Fitting a nanobody to a helical face of ribosomal protein bS20

A helical surface rich in alanine offers a binder little to grip, and the charged side chains among the alanines are costly to take out of water. This is the problem that the bacterial small ribosomal subunit protein bS20 poses for our nanobody. All structures and binding effects here are computed estimates that only experiment could confirm.

Target sequence: MANHKSAMKRIKQTAKRTERNKHERSTLRTFIKRVREAVATKDQEAAKAALAVAIPVIDGAATKGIIHSSNASRNVSRLTKLVNTLG

Starting nanobody: EVQLVESGGGLVQPGGSLRLSCAASGFTIRGSGIIGWVRRAPGKGEELVARLYINVDETSYADSVKGRFTISADISKNTAYLQMNSLRVEDTAVYYCAKLVYDPSRGRILPDYWGQGTLVTVSS

Folding the sequences together gives this model.
């Protein structure tokens, strides 16, 4: 038998973790996109709402190790500046 | 289990003040992003009177209460508040604390969860 049971388990666990991280990144990108789309409509209330719910997703991604904490802070800062252009 | 428990309602004269409290459990106010107060007067629909955008430190009020009501939160107590000043007879309603969500397809803020409400009666 070429593969050991422990090697098969590690391969399976790595694949599951990779897929979860892909999902978490997709979720993160979706919330960031929604902020940008709301700003594009020039609707200040929609943009504030989108940002308010995106921030905990961005910060949560840093806590989960999906992105570095400095990346999360930079994203929040840039999105906040973008929303502030509406008012 | 998500729960919101409102308190502080009662009978008050016109021009008076009340402070409503909303104890949240099953979620954190910080993690919710948006919390608000909705009122329902007899024979009328629901009115979203105040919103607090927690993570951006912004508030929004309905024109009917602007300048008289103030929404706030104490993150450490997981509690939201509504300070109501210069109360009028038309402010009489059941007041609900609500966990709000953003609906990107409609660009709207909608209630996700709310409590059983607390009655505010403004009468001479």
């Amino acid at each position: 038998m070429a593969n050991h049971k422990s090697a098969m388990k590690r391969i399976k666990q790595t694949a599951k973790r990779t897929e979860r991280n892909k999902h978490e990144r997709s979720t993160l990108r979706t919330f960031i996109k929604r902020v940008r789309e709301a700003v594009a409509t020039k609707d200040q209330e929609a943009a504030k709402a989108a940002l308010a719910v995106a921030i905990p997703v961005i910060d949560g991604a840093a806590t989960k190790g999906i992105i570095h904490s400095s990346n999360a802070s930079r994203n929040v800062s840039r999105l906040t500046k973008l929303v502030n252009t509406l008012g | 289990e998500v729960q919101l428990v409102e308190s502080g309602g009662g009978l008050v004269q016109p021009g008076g003040s009340l402070r409503l409290s909303c104890a949240a459990s099953g979620f954190t106010i910080r993690g919710s992003g948006i919390i608000g107060w909705v009122r329902r007067a007899p024979g009328k629909g629901e009115e979203l009177v105040a919103r607090l955008y927690i993570n951006v430190d912004e508030t929004s009020y309905a024109d009917s209460v602007k300048g008289r009501f103030t929404i706030s939160a104490d993150i450490s107590k997981n509690t939201a508040y509504l300070q109501m000043n210069s109360l009028r007879v038309e402010d009489t309603a059941v007041y609900y604390c609500a966990k709000l969500v953003y609906d990107p397809s409609r660009g709207r803020i909608l209630p996700d969860y709310w409590g059983q409400g607390t009655l505010v009666t403004v009468s001479s």

Numbering runs sequentially along each chain, not by an antibody scheme. Every replacement is in the binder, and each mutant is made from, and compared with, the incumbent, the best design so far.

We begin with Tyr102→Phe in CDR3, where the tyrosine lies against target Ala46, Ala49 and Ala50. The predicted verdict is destabilizing for binding. No reliable bound structure emerges, but since only the hydroxyl is removed, that group probably matters.

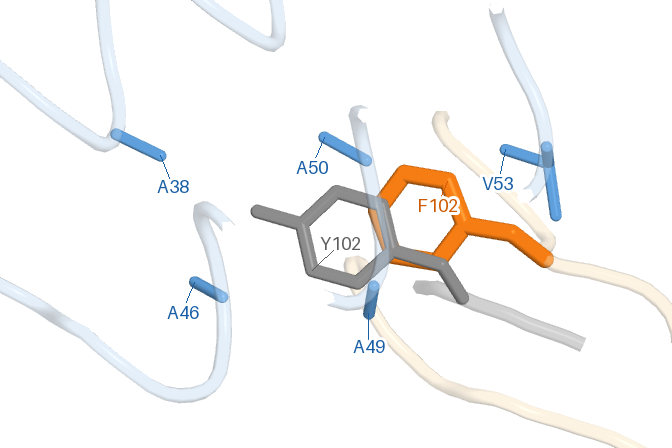
Tyr102→Phe near target Ala46, Ala49 and Ala50, with the old side chain gray, the new one orange and target residues blue. The close-ups each come from a single predicted structure, whose polar contacts are dashed; the text follows the consensus of the predictions, so the two can differ.

Next comes Tyr53→Phe/Asp57→Gly/Ile109→Leu. Tyr53, in CDR2, hydrogen-bonds to target Glu45 and touches Lys48, Ala49 and Ala52; Asp57 has no steady partner, and Ile109 meets target Ala49. The computed outcome is negative for binding. The model cannot place this mutant confidently, and no single replacement can be blamed.

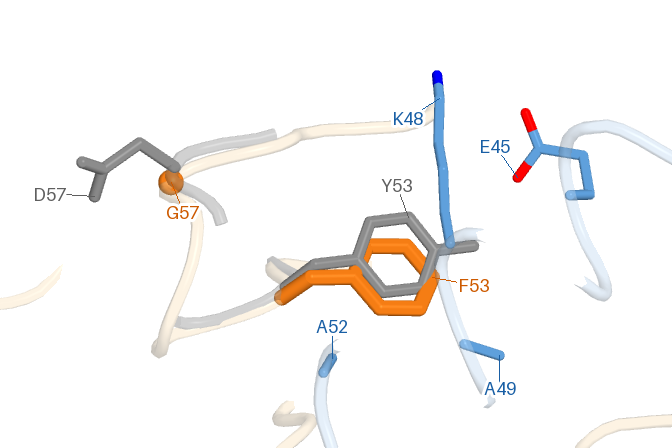
Tyr53→Phe/Asp57→Gly overlaid on the incumbent's pose, near target Glu45 and Lys48.

Tyr53→Val/Asn55→Tyr/Tyr102→Phe alters both tyrosines and Asn55, which hydrogen-bonds to the target's backbone at Ala52 and touches its Ile55. Predicted affinity falls. The new contacts are uncertain, though Phe102 is already unfavorable alone.

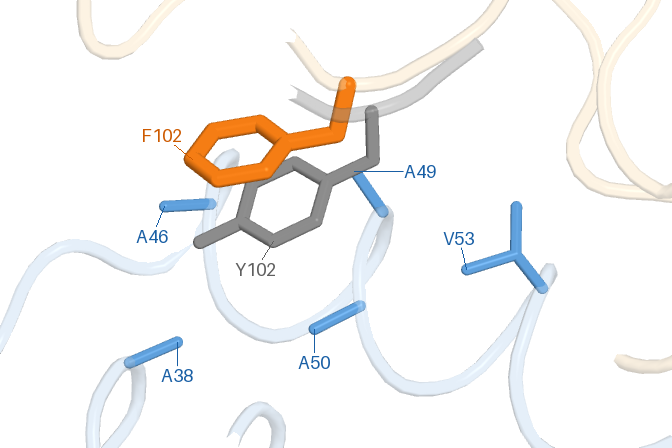
Tyr102→Phe overlaid near target Ala46, Ala49 and Ala50.

Tyr53→Val/Asn55→Trp/Tyr102→Leu changes the same contacts. It is modelled as a compromised binder. No clear docking results; perhaps smaller aliphatic groups cannot cover the alanines as rings do.

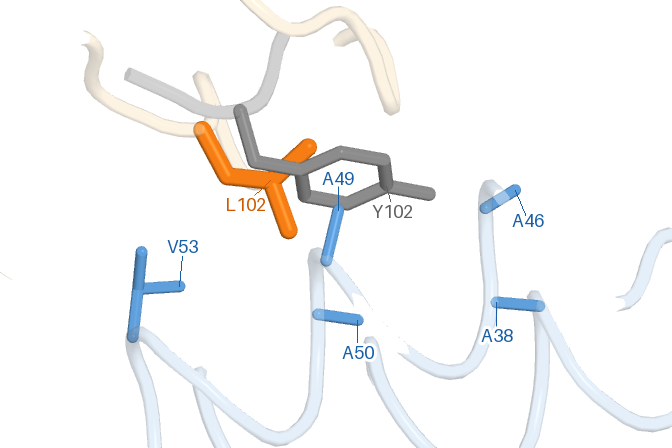
Tyr102→Leu overlaid near target Ala46, Ala49 and Ala50.

Glu58→Tyr/Tyr102→Gly/Pro104→Tyr replaces a salt-bridge partner of target Lys48, the ring over the alanines, and a proline resting on target Arg34. The expected consequence is weakened binding. The geometry is unresolved, but glycine plausibly leaves the alanines bare.

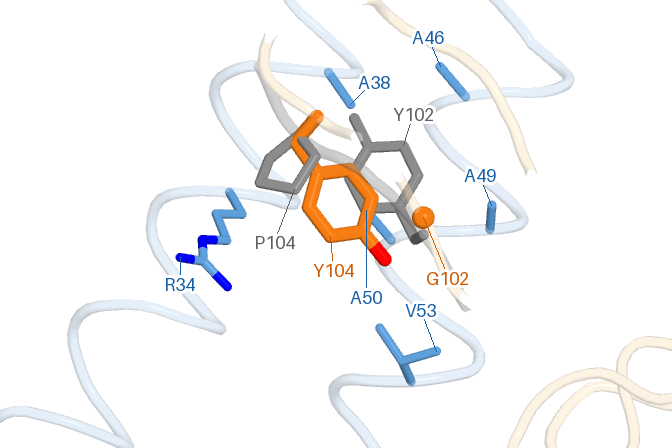
Tyr102→Gly/Pro104→Tyr overlaid near target Arg34, Ala46 and Ala50.

In Arg51→Gln/Tyr53→Arg/Asn55→Lys, the outgoing arginine forms a salt bridge with target Glu45, while the other two hydrogen-bond to that helix. The change is predicted to destabilize binding. With no dependable structure, we can only suspect lost polar pairing and repulsion from target Lys48.

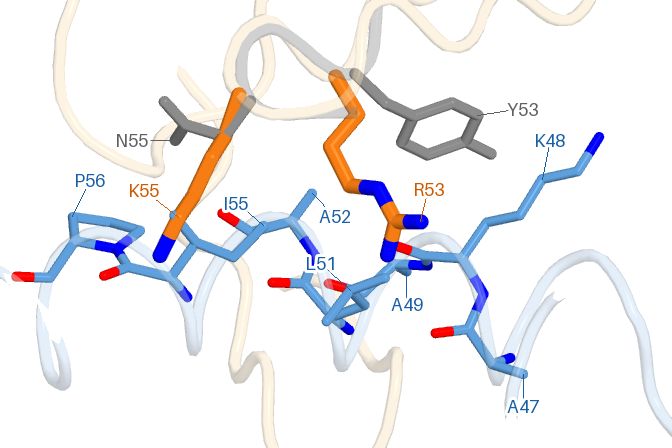
Tyr53→Arg/Asn55→Lys overlaid near target Lys48, Ala52 and Ile55.

Val56→Leu lengthens a CDR2 side chain that touches only target Leu51. The computed outcome is strongly positive for binding, and this mutant becomes the incumbent. Leucine reaches target Lys48 and Ala52 as well, and binder Ile34 also gains contact with that alanine. The wider nonpolar coverage apparently outweighs the binder's loss of the Asn55 hydrogen bond and Glu58 packing.

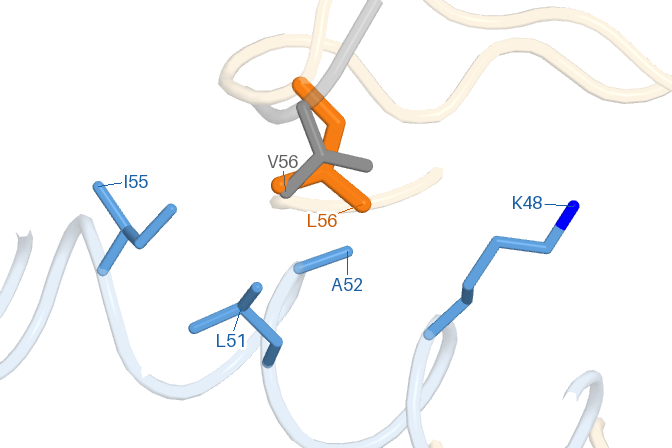
Val56→Leu with target Lys48, Leu51, Ala52 and Ile55.

Pro104→Asp puts an acid where proline rests on target Arg34. Predicted affinity drops. Aspartate keeps that contact and adds a salt bridge, but sits close to target Glu37, and binder Tyr102 loses contact with target Val53. Repulsion and the loss of proline's rigidity may cost more than the bridge repays.

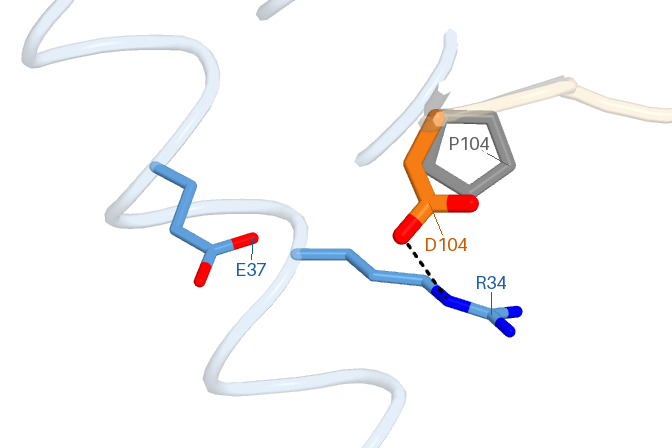
Pro104→Asp with target Arg34 and Glu37.

Ile34→Leu/Arg51→Asn/Tyr53→Asn changes a CDR1 residue covering target Ala49, Ala52 and Val53, along with the partners of target Glu45. The model ranks it as a severely compromised binder. Its placement is uncertain; the short asparagines may fail to reach the glutamate.

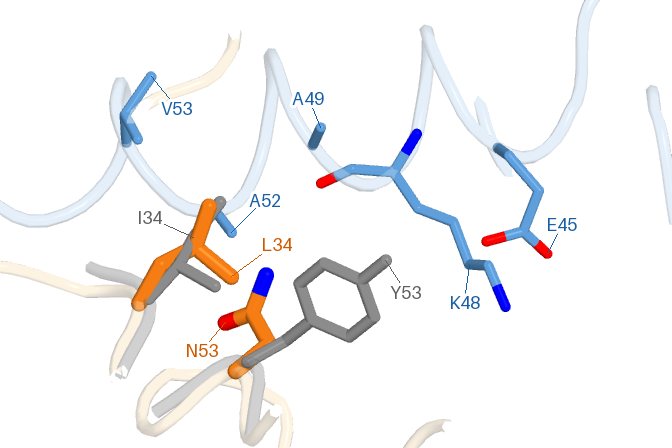
Ile34→Leu/Tyr53→Asn overlaid near target Glu45, Ala49 and Val53.

Gly31→Arg/Ser32→Gly/Leu56→Ile alters CDR1 residues that graze target Pro56 and Val53, plus the leucine over target Leu51. The predicted consequence is greatly weakened binding. Isoleucine keeps leucine's partners and adds target Ile55, and binder Asn55 regains its hydrogen bond. However, the new CDR1 residues hold nothing steadily and binder Ile34 leaves target Ala52 and Val53, so disturbed CDR1 packing may be responsible.

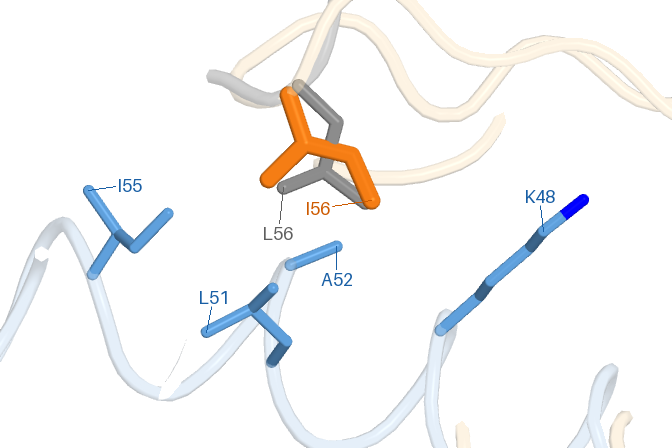
Leu56→Ile with target Lys48, Leu51, Ala52 and Ile55.

Glu58→Asp shortens the acid paired with target Lys48. The computed verdict is roughly neutral for binding, and the incumbent stays. The salt bridge survives, probably because the flexible lysine accommodates either length.

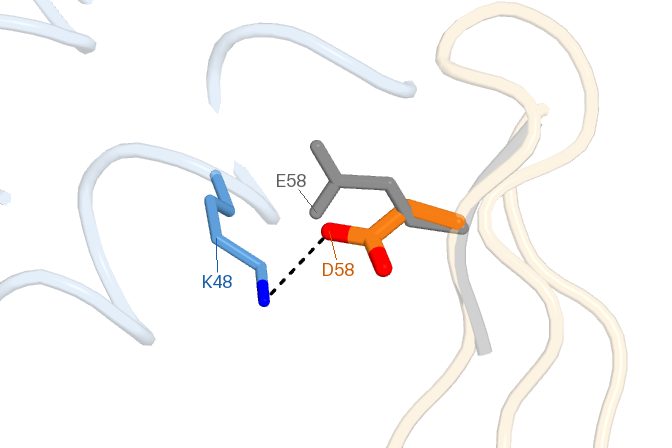
Glu58→Asp with target Lys48.

Tyr53→Phe/Glu58→Gln/Gly107→Val removes the hydroxyl bonded to target Glu45, neutralizes the partner of target Lys48, and enlarges a CDR3 glycine that brushes target Ala46. The computed outcome is positive for binding, and all three replacements carry forward. Phe53 lies against target Glu45, Lys48, Ala49 and Ala52, Gln58 hydrogen-bonds to the lysine, and Val107 skims target Thr41, Asp43 and Ala46. Binder Ser60 now hydrogen-bonds to target Glu45, perhaps compensating for the hydroxyl, though the credit cannot be divided.

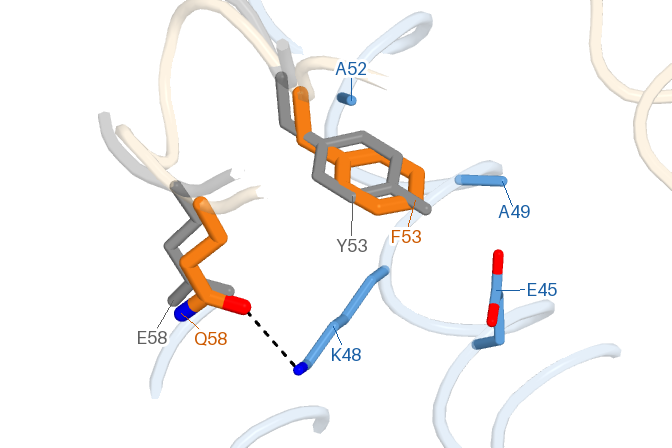
Tyr53→Phe/Glu58→Gln with target Glu45, Lys48, Ala49 and Ala52.

Asn55→Val puts a nonpolar group where the amide touches target Ile55. Modelled affinity falls. Valine touches the same residue, so the contacts do not explain the result.

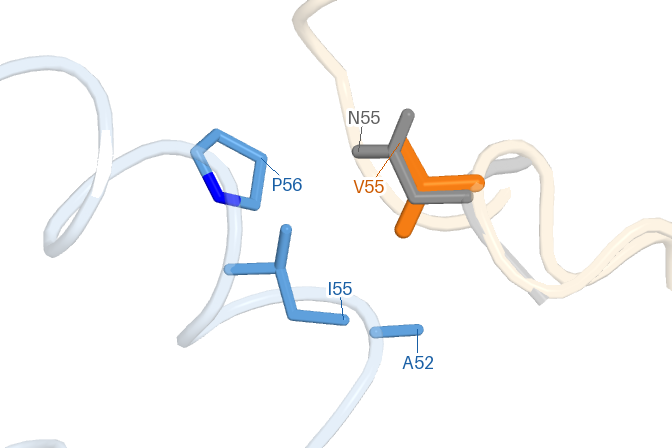
Asn55→Val with target Ala52, Ile55 and Pro56.

In Gly33→Leu/Ile34→Met/Val107→Arg, the glycine grazes target Ala52 and Pro56, the isoleucine covers target Ala49 and Val53, and the valine makes only glancing contacts. The mutant is predicted to be an improved binder and becomes the incumbent. Leu33 takes over target Val53, Met34 keeps target Ala49, and Arg107 forms a salt bridge with target Glu37. In CDR2, Asn55 regains its bond to target Ala52, and the Thr59 backbone replaces Gln58 in bonding target Lys48. Both the new charge pair and the redistributed packing may contribute.

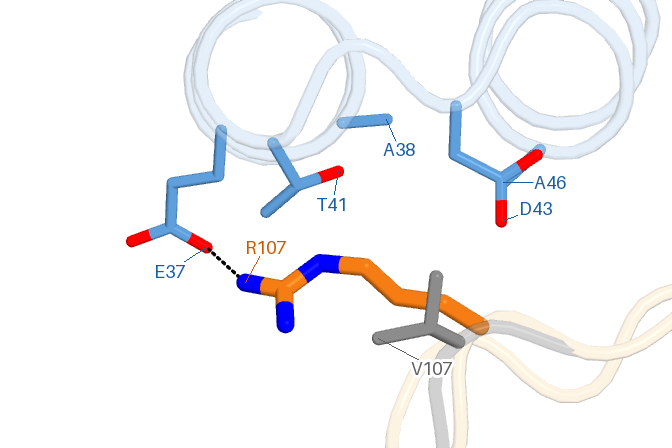
Val107→Arg with target Glu37, Thr41, Asp43 and Ala46.

Leu33→Val/Arg51→Ser/Pro104→Val changes residues contacting target Val53, Glu45 and Arg34, respectively. The expected consequence is much weaker binding. No trustworthy complex emerges, but serine cannot form arginine's salt bridge, a likely part of the loss.

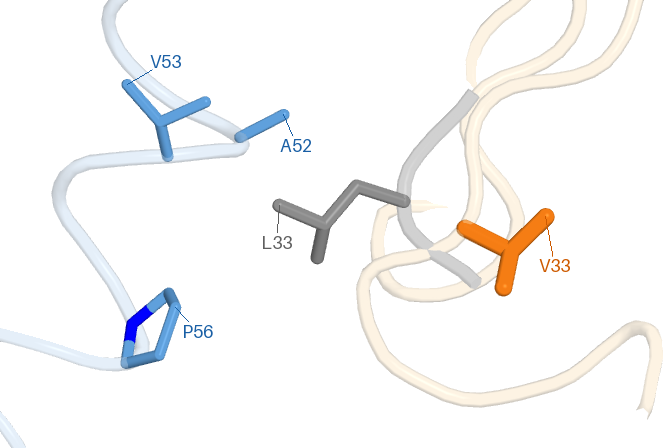
Leu33→Val overlaid near target Ala52, Val53 and Pro56.

In Gln58→His/Pro104→Glu/Ile109→Lys, the outgoing glutamine now hydrogen-bonds to target Asn84, the proline meets target Arg34, and the isoleucine touches target Glu45 and Ala49. The predicted verdict is strongly destabilizing for binding. The new contacts are unknown; glutamate may share aspartate's difficulty at 104, and lysine may be costly to bury.

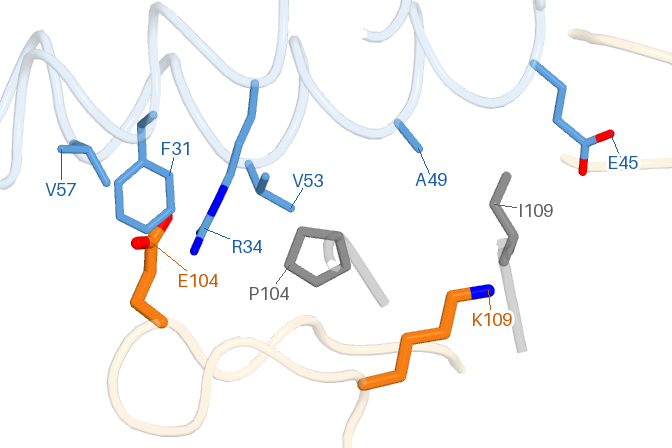
Pro104→Glu/Ile109→Lys overlaid near target Arg34, Glu45 and Ala49.

Leu33→Tyr/Arg51→Glu/Tyr102→Glu alters the contacts with target Val53, Glu45 and the alanine patch. The computed outcome is strongly negative for binding. The model settles on no bound arrangement, plausibly because one new acid would face another acid and the other a nonpolar surface.

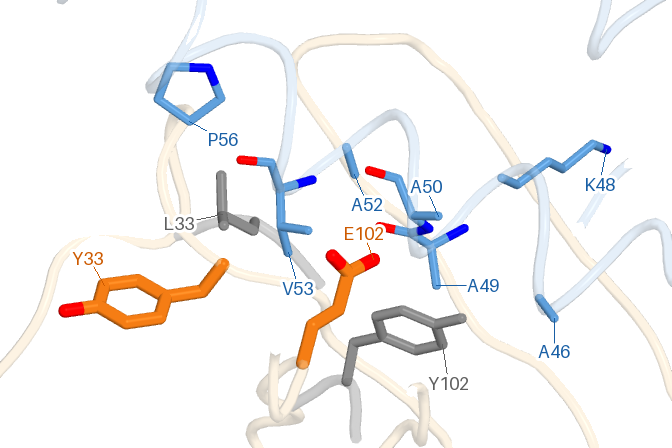
Leu33→Tyr/Tyr102→Glu overlaid near target Ala46, Ala49, Ala50 and Val53.

The best design overall carries Gly33→Leu/Ile34→Met/Tyr53→Phe/Val56→Leu/Glu58→Gln/Gly107→Arg and is predicted to bind far better than the start, with a confidently modelled interface.

Final sequence: EVQLVESGGGLVQPGGSLRLSCAASGFTIRGSLMIGWVRRAPGKGEELVARLFINLDQTSYADSVKGRFTISADISKNTAYLQMNSLRVEDTAVYYCAKLVYDPSRRRILPDYWGQGTLVTVSS

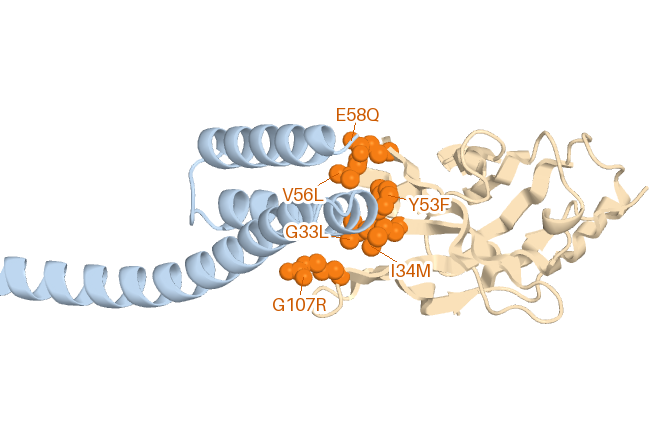
The final complex, with the target pale blue, the binder pale orange and side chains that differ from the start as orange spheres.

The predictions favor broad nonpolar coverage of the target helix from Ala46 to Val53. In the binder, that means leucine at 56, the only gain isolated by a single replacement, and tyrosine rather than phenylalanine at 102. The best design also has an aromatic ring at 53 and hydrophobic side chains at 33, 34 and 109, although these positions vary only in combinations.

Around that core, the predictions favor complementary polar groups: binder Arg51 opposite target Glu45, binder Arg107 opposite target Glu37, and asparagine at 55 near the helix backbone. Binder position 58 accepts an acid or an amide, while 104 does best as proline. They disfavor shrinking or charging the residues over the alanines, giving up Arg51, and placing acids near the target's glutamates, even where a new salt bridge forms.